Tuning a minibinder against an ArsR family regulator

The target was an ArsR family transcriptional regulator from Betaproteobacteria: MQELEPVFDKVARYFALLSDASRLKVIHAICNTERSVNDVVTETGLSQSTVSRHLSALHLAGVATRHKAGTQARYLISDRTLTDICRTACVSLVAREEEHASQVPPMKKQASRFMPDAANDVSMGRSAPVTAKTRK

The starting design was a minibinder of 67 residues: PSRRERRLRRLLRILEGLIEEEGISPEDAEEAREIAVEFNEEVDEDDEFDDAELELIAELVLDRVLS

A model of the two together, with the target as the first chain:
Amino acid sequence: MQELEPVFDKVARYFALLSDASRLKVIHAICNTERSVNDVVTETGLSQSTVSRHLSALHLAGVATRHKAGTQARYLISDRTLTDICRTACVSLVAREEEHASQVPPMKKQASRFMPDAANDVSMGRSAPVTAKTRK
Amino acid sequence: PSRRERRLRRLLRILEGLIEEEGISPEDAEEAREIAVEFNEEVDEDDEFDDAELELIAELVLDRVLS
Repeated sequence: MQELEPVFDKVARYFALLSDASRLKVIHAICNTERSVNDVVTETGLSQSTVSRHLSALHLAGVATRHKAGTQARYLISDRTLTDICRTACVSLVAREEEHASQVPPMKKQASRFMPDAANDVSMGRSAPVTAKTRK
Repeated sequence: PSRRERRLRRLLRILEGLIEEEGISPEDAEEAREIAVEFNEEVDEDDEFDDAELELIAELVLDRVLS
């Protein structure tokens, strides 16, 4: 257990990033599209202070990149494991709803749009390229 | 003190507790404090954090330093 103790703490902190609904909205907004604070405010409907706080926390955690362009910083999720975990959890939650519900599962449509995998989703037609174009 | 200053004081108090508890080296502790200050400057002056969120931030700061 001694060698695993730091791992348990790090993994717990990693999952803490996902335990806030407003932060999940921010992650969703920047998972496939590099955005400024103002763009995320527009996409999420959250306050500027809430958006700025979550973006800074995601960057501090190393799961989002930050690039300054003029007067505004732009953010993009850089950790695909983070969004894969979210997507997997969402799919699993939809499956449980179907098991308990006898009829139409209202979450199925939402699950397909939750942090979609840009490589496999044609509905992302207006998505900017991921920040694979490295900047200084 | 300003809201940004009060928030920084709260964040640093939590960070100092973790530094003492985990036996962080003086060099790493100094780097952690610098990162915490930078984080606090990046966040909106008027944003209020609860203690659980500040604890997460302090732990993320130490993770960054120790990685």

The site lay mostly on the target's helices, where a nonpolar patch of Ala16, Ala57, Leu60 and Ala61 was accompanied by Ser49, Ser56 and the positively charged Arg13, Arg23 and Arg53. A strand contributed Arg66. The binder met this surface with its second helix, its third helix and the loop between them. All structures and binding outcomes described here were computed, not measured.

The first trial swapped binder Phe39 to Leu, Phe49 to Gln and Glu59 to Asp. Phe39, in the second helix, had rested on target Ser56 and Leu60, the loop's Phe49 on Arg53, and the third helix's Glu59 on Arg13. The complex was predicted to form less readily. No reliable pose emerged, perhaps because two aromatic surfaces had gone at once.

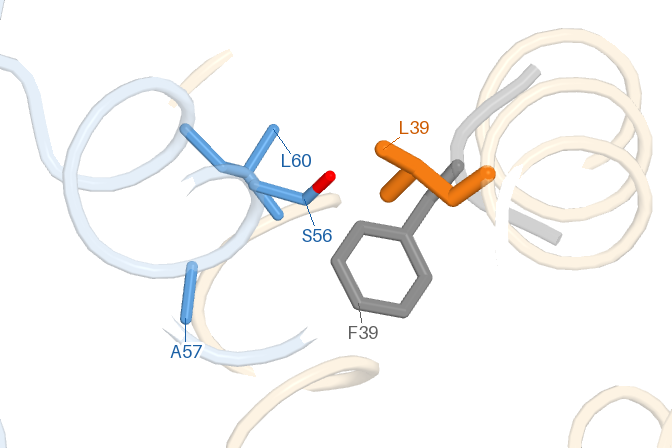
Phe39 to Leu, with the old side chain gray, the new one orange, and target Ser56, Ala57 and Leu60 blue. The close-ups each come from a single predicted structure, whose polar contacts are dashed; the description keeps to bonds found in a majority of the models.

The second trial changed only binder Val61 to Tyr, at a third-helix position that lay against target Leu60. Modelled with the target, this variant seemed a far weaker binder. Its placement was uncertain, and a plausible reason was that the large ring did not fit where a compact valine had sat.

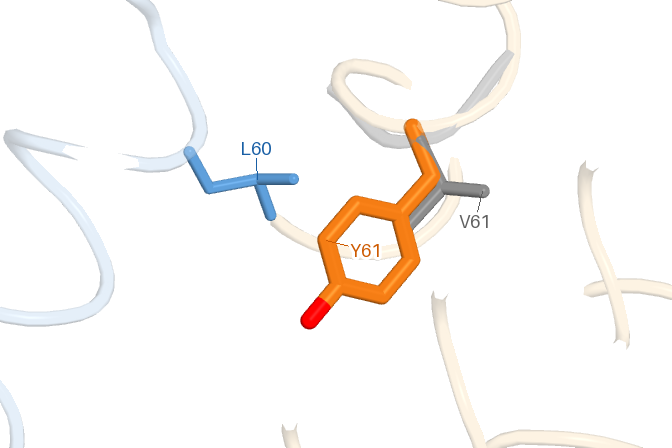
Val61 to Tyr, laid onto the earlier design's pose, beside target Leu60.

Next came binder Phe39 to Met, Glu42 to Asp and Glu53 to Asp. The ring had covered target Ser56 and Leu60, while the glutamates had formed salt bridges with Arg66 and Arg53 plus Arg23, respectively. With these swaps, the predicted hold on the target loosened. No dependable arrangement was found, and either the lost ring or the acids' shorter reach could have contributed.

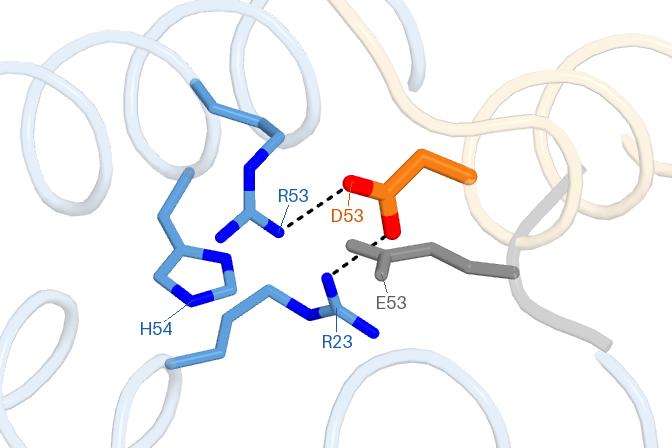
Glu53 to Asp, with target Arg23, Arg53 and His54.

The fourth trial combined binder Phe39 to His, Glu42 to Leu and Glu59 to Asp, altering the partners of target Ser56 and Leu60, of Arg66, and of Arg13. Engagement with the target was expected to be impaired. The new contacts were unresolved, but leucine could not have kept the salt bridge, and histidine probably suited target Leu60 less well.

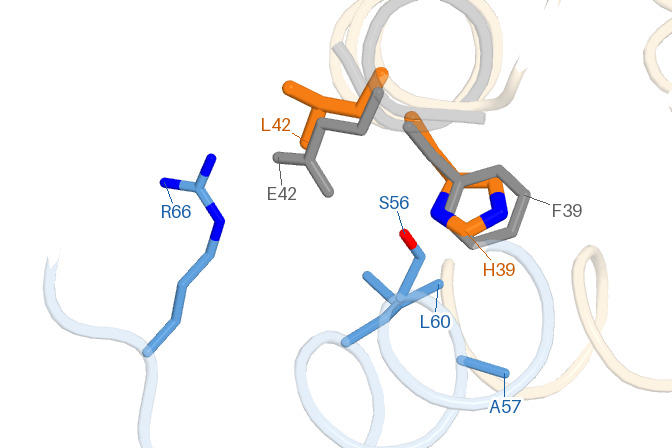
Phe39 to His and Glu42 to Leu, with target Ser56, Ala57, Leu60 and Arg66.

The fifth trial swapped binder Phe39 to His, Glu59 to Tyr and Leu60 to Gln. The first two had touched target Ser56, Leu60 and Arg13, and the binder's own Leu60 had nestled against target Leu60 and Ala61. Bearing these swaps, the binder was predicted to bind far less strongly. It found no clear position, possibly because polar groups now faced the nonpolar patch.

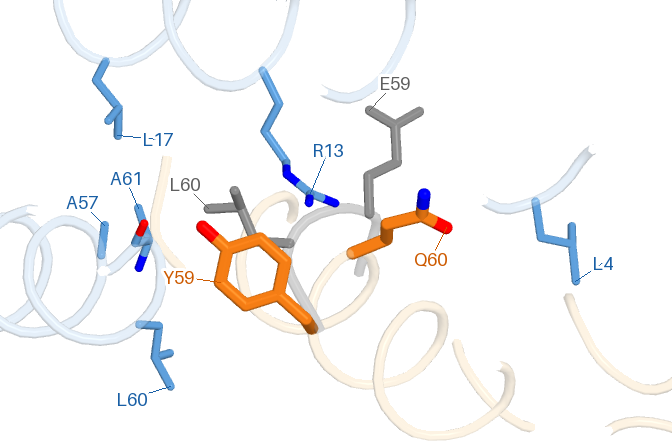
Leu60 to Gln and Glu59 to Tyr, with target Leu4, Arg13, Leu17, Ala57, Leu60 and Ala61.

The sixth trial examined binder Phe39 to Asn, Glu53 to Arg and Glu59 to Asp. Glu53 had paired with target Arg23 and Arg53, while the others had met Ser56, Leu60 and Arg13. Computed binding was greatly diminished. There was no trustworthy pose to inspect, though a positive charge facing two arginines may have compounded the loss of the ring.

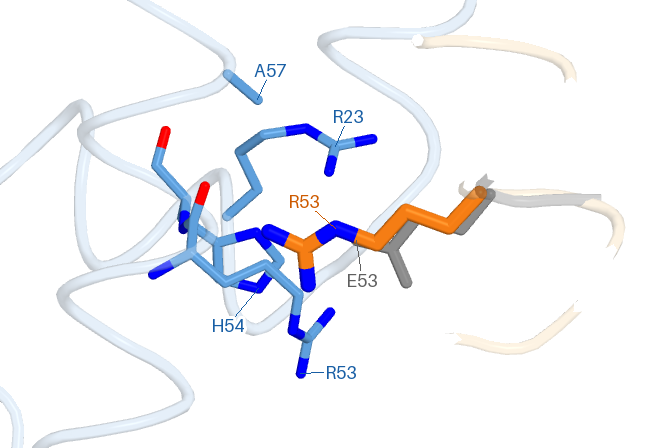
Glu53 to Arg, laid onto the earlier design's pose, with target Arg23, Arg53, His54 and Ala57.

In the seventh trial, binder Glu42 to Asp shortened the partner of target Arg66, and Leu60 to Pro replaced the side chain lying on target Leu60 and Ala61. The complex was predicted to form far less readily, and its geometry was uncertain. Proline lacks the backbone hydrogen bond donor that a helix uses, so it may have distorted the third helix.

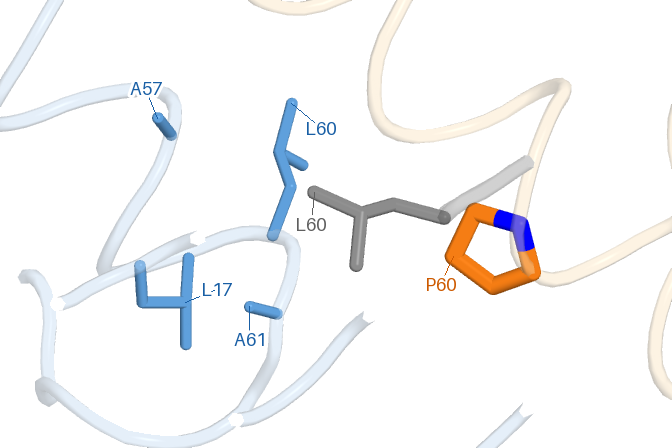
Leu60 to Pro, with target Leu17, Ala57, Leu60 and Ala61.

The eighth trial made a single swap, binder Glu53 to Ala, removing the third-helix acid that had bridged target Arg23 and Arg53. The modelled variant appeared to be a weaker binder. Although it could not be placed reliably, this isolated change suggested that a negative charge was useful beside those arginines.

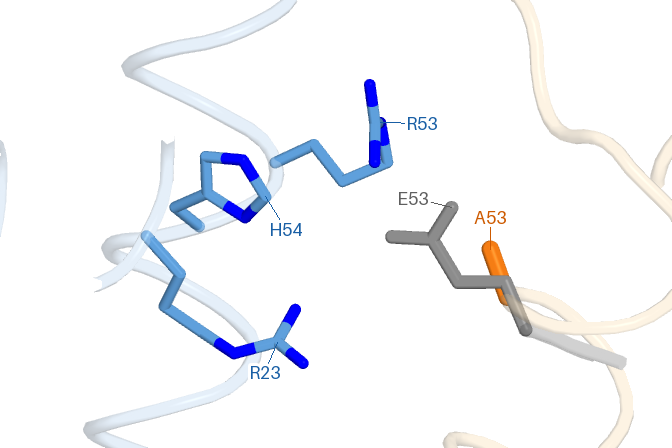
Glu53 to Ala, with target Arg23, Arg53 and His54.

The ninth trial swapped binder Leu56 to Val and Leu60 to Ile, both in the third helix. Leu56 had leaned on target Arg13 and Ala16, and Leu60 on target Leu60 and Ala61. With this pair, the computed hold loosened, leaving no convincing pose. Both replacements branch close to the backbone, which may have cost them reach or helical stability.

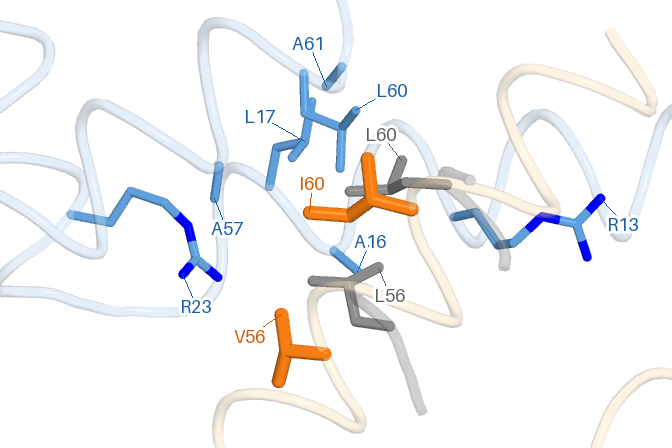
Leu60 to Ile and Leu56 to Val, with target Arg13, Ala16, Leu17, Arg23, Ala57, Leu60 and Ala61.

The tenth trial tested binder Leu60 to Met alone, again at the contact with target Leu60 and Ala61. Engagement was predicted to be impaired. The new contacts could not be established, but since methionine is also nonpolar, leucine's particular shape probably mattered. The starting sequence remained the best design so far.

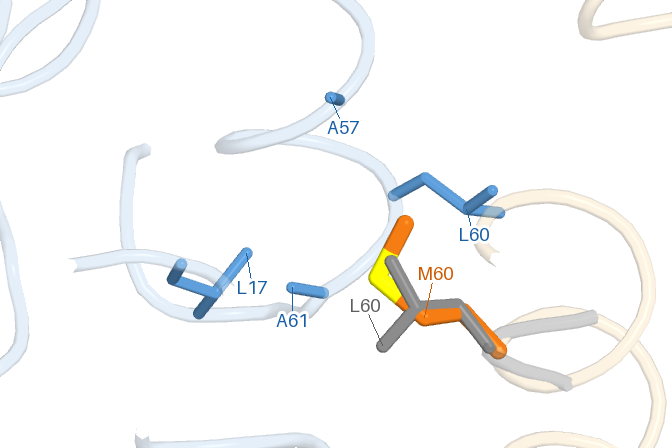
Leu60 to Met, with target Leu17, Ala57, Leu60 and Ala61.

The eleventh trial swapped binder Leu56 to Phe, where the leucine had touched target Arg13 and Ala16. Bearing this swap, the binder was predicted to bind far more strongly, and it became the best design so far. The ring kept both contacts and also reached target Leu17, probably filling the nonpolar patch more fully. Elsewhere, binder Asp47 traded its salt bridge with target Arg53 for a hydrogen bond to Ser52, and binder Glu53 lost its packing against Arg53.

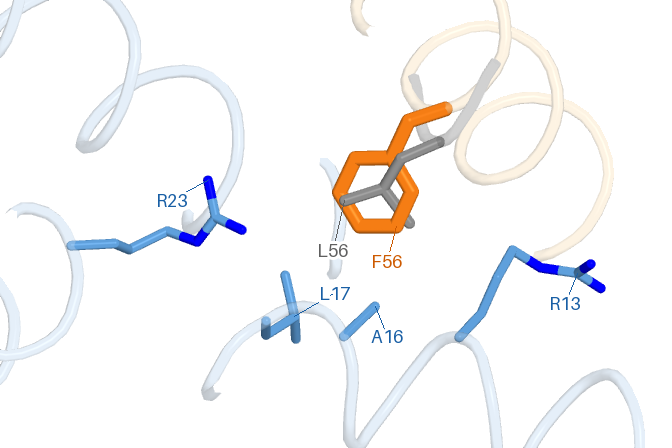
Leu56 to Phe, with target Arg13, Ala16, Leu17 and Arg23.

On that background, the twelfth trial examined binder Asp46 to Asn and Val61 to Thr. Asp46, in the loop, had made no lasting target contact, while Val61 had rested on target Leu60. Predicted binding was enhanced, and both swaps were carried forward. Asn46 still had no steady partner and Thr61 only grazed target Leu60, but binder Glu42 gained packing against target Ser56 and hydrogen bonds to Ser56 and Tyr75. The swapped residues' own contacts did not explain the gain.

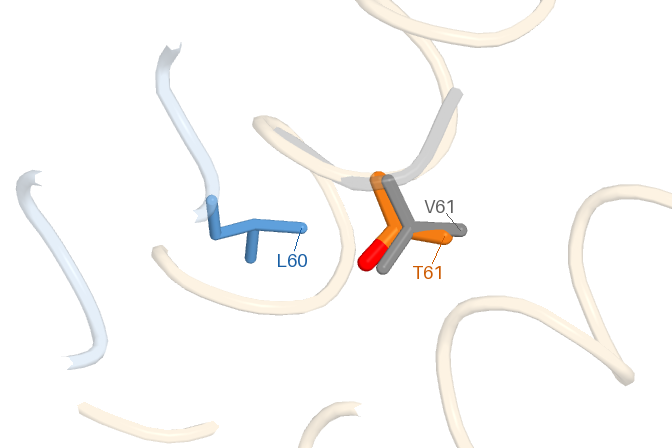
Val61 to Thr, beside target Leu60.

The thirteenth trial swapped binder Ile57 to Tyr, Asp63 to Pro and Arg64 to Lys, all in the third helix. Ile57 had sat against target Ala57 and Leu60, Asp63 had formed a salt bridge with Arg13, and Arg64 had brushed Leu60. The complex was expected to form far less readily than with the best design so far. No credible pose remained, and crowding by tyrosine, a disturbed helix and the lost charge pair were all possible causes.

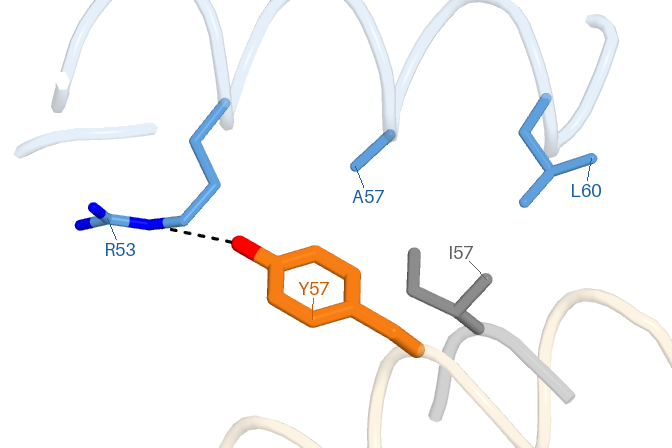
Ile57 to Tyr, with target Arg53, Ala57 and Leu60.

The fourteenth trial combined binder Phe49 to Arg, Phe56 to Leu and Leu60 to Val. Phe49 had lain on target Arg53, Phe56 on Arg13, Ala16 and Leu17, and Leu60 on target Arg13, Leu60 and Ala61. In the model, this variant seemed a much weaker binder and had no well-defined position. Shrinking two nonpolar side chains while bringing a positive charge toward target Arg53 was a likely explanation.

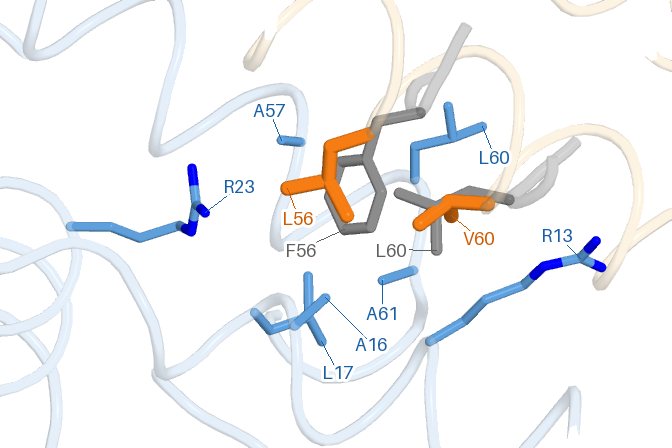
Phe56 to Leu and Leu60 to Val, with target Arg13, Ala16, Leu17, Arg23, Ala57, Leu60 and Ala61.

The fifteenth trial paired binder Phe56 to Thr with Arg64 to Gln, replacing the ring on target Arg13, Ala16 and Leu17 and a glancing contact with target Leu60. With these swaps, the predicted hold loosened sharply. The binder shifted, leaving Thr56 just brushing target Arg53 and Ser56, and Gln64 skimming Arg13 and Leu60. Binder Glu42 lost its packing on target Ser56 and its hydrogen bonds to Ser56 and His59. The ring may have been anchoring the pose, though its effect was not isolated here.

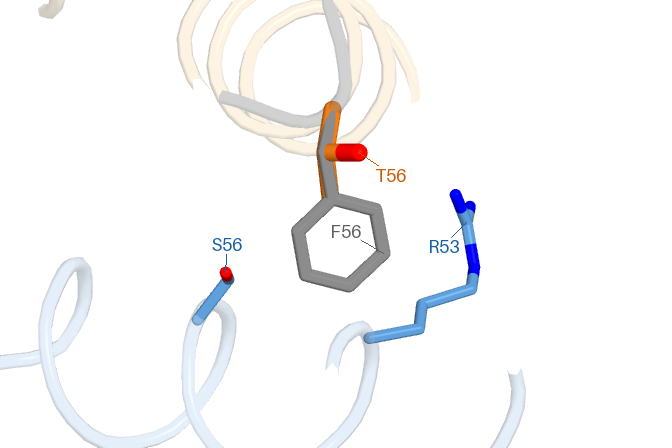
Phe56 to Thr, with the old binder laid onto the new pose, beside target Arg53 and Ser56.

The sixteenth trial swapped binder Arg9 to Ala, Phe49 to Met and Ile57 to Ala. Arg9, in the first helix, had no steady target partner, whereas Phe49 had touched target Arg53 and Ile57 had touched target Ala57 and Leu60. Engagement was predicted to be greatly enhanced, and all three swaps entered the best design so far. Met49 stayed against target Arg53, and the binder's new Ala57 scarcely reached target Leu60. In the loop, binder Asp44 gained packing on target Ser49 and a backbone hydrogen bond to Ser52, while binder Asp47 gave up its bond to Ser52 and recovered its salt bridge with Arg53. Less bulk may have let the loop settle, but no single swap could be credited.

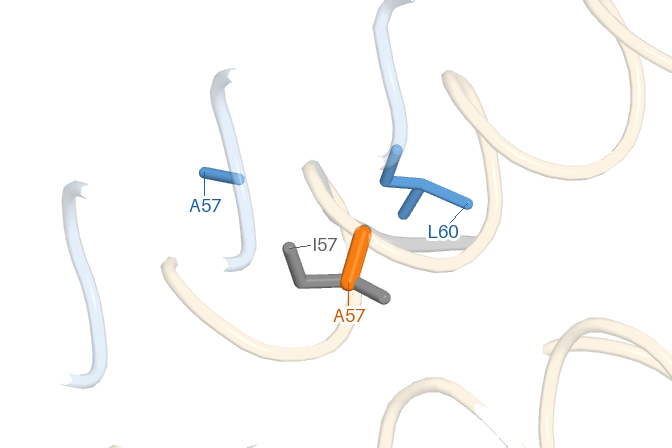
Ile57 to Ala, with target Ala57 and Leu60.

The seventeenth trial changed binder Phe39 to Leu, Phe56 to Tyr and Glu59 to Trp. Phe39 had covered target Ser56 and Leu60, Phe56 had spanned Arg13, Ala16 and Leu17, and Glu59 had lain along Arg13. Bearing these swaps, the binder was computed to bind far less strongly and could not be placed with confidence. A hydroxyl near the nonpolar patch, tryptophan's bulk or the missing ring at position 39 might each have hurt.

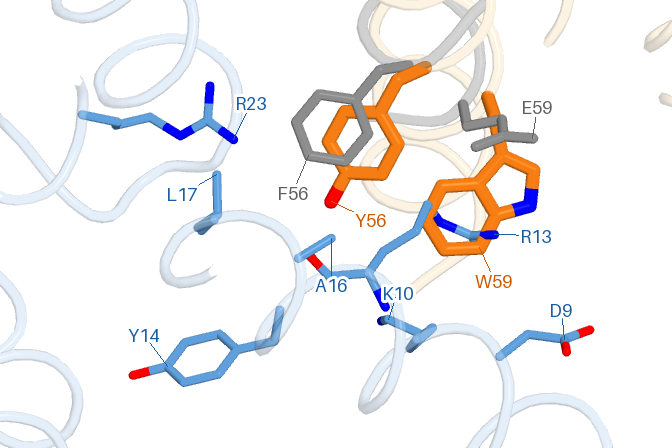
Phe56 to Tyr and Glu59 to Trp, laid onto the earlier design's pose, with target Asp9, Lys10, Arg13, Tyr14, Ala16, Leu17 and Arg23.

The eighteenth trial examined binder Phe56 to Leu alone, returning the residue on target Arg13, Ala16 and Leu17 to its original identity. Predicted binding was diminished, so phenylalanine stayed. Leucine kept target Arg13 and Ala16 but missed Leu17, supporting the idea that the ring's extra reach mattered. Binder Glu42 also lost its packing on target Ser56 and gained a backbone hydrogen bond to Ser52.

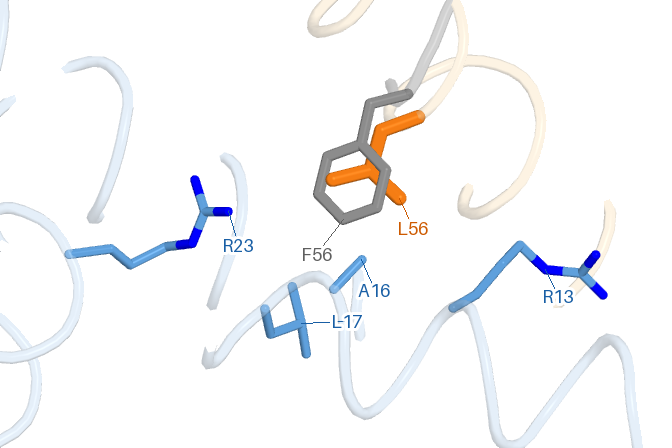
Phe56 to Leu, with target Arg13, Ala16, Leu17 and Arg23.

The nineteenth trial swapped binder Glu53 to Asp, shortening an acid that by then lay against target Arg53 and formed a salt bridge with it. The complex was predicted to form about as readily, and the swap was not kept. Aspartate preserved both interactions, suggesting that charge mattered more than length here.

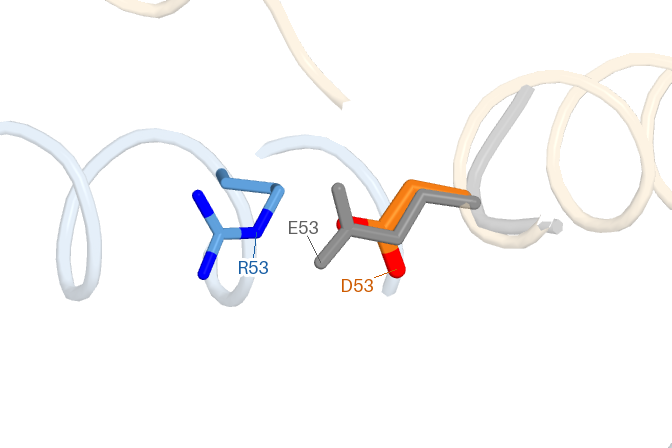
Glu53 to Asp, beside target Arg53.

The best design overall came from the sixteenth trial and carried Arg9 to Ala, Asp46 to Asn, Phe49 to Met, Leu56 to Phe, Ile57 to Ala and Val61 to Thr. It was predicted to bind far better than the starting design, through a confidently modelled interface.

Its sequence was: PSRRERRLARLLRILEGLIEEEGISPEDAEEAREIAVEFNEEVDENDEMDDAELEFAAELTLDRVLS

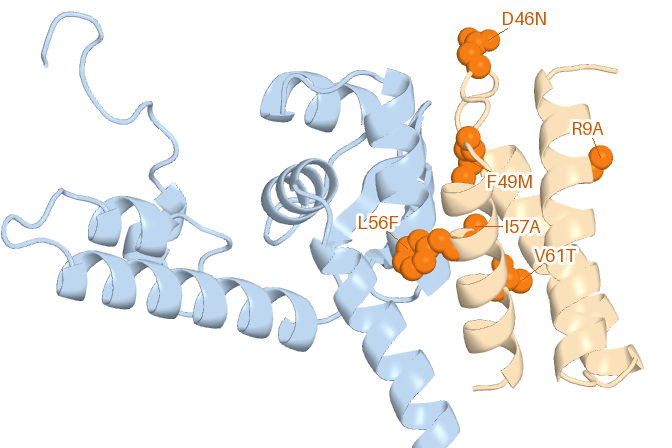
The whole final complex, with the target pale blue, the binder pale orange, and side chains that differ from the start as orange spheres.

The predictions favored a binder with closely fitted nonpolar side chains on the target's nonpolar patch. The clearest preferences were phenylalanine at binder position 56, reaching target Arg13, Ala16 and Leu17, and leucine at position 60, against target Leu60 and Ala61. Binder Phe39 covered target Ser56 and Leu60, and every variant lacking it fared worse, though it was never changed alone. Small residues at binder positions 57 and 61 and methionine at 49 were favored as parts of combined swaps.

Around that core, the favored design answered the target's arginines with acids: binder Glu42 for Arg66, Asp47 and either acid at position 53 for Arg53, and Asp63 for Arg13, with Glu59 packed alongside. Binder Glu42 also hydrogen bonded to target His59 and Tyr75, and binder Asp44 tied the loop to target Ser49 and Ser52. The predictions argued against removing the charge at binder position 53, shrinking 56, replacing leucine at 60 or putting a bulky ring at 61. Less directly, they also counted against bulk at 57, proline in the third helix and positive charges facing the target's arginines.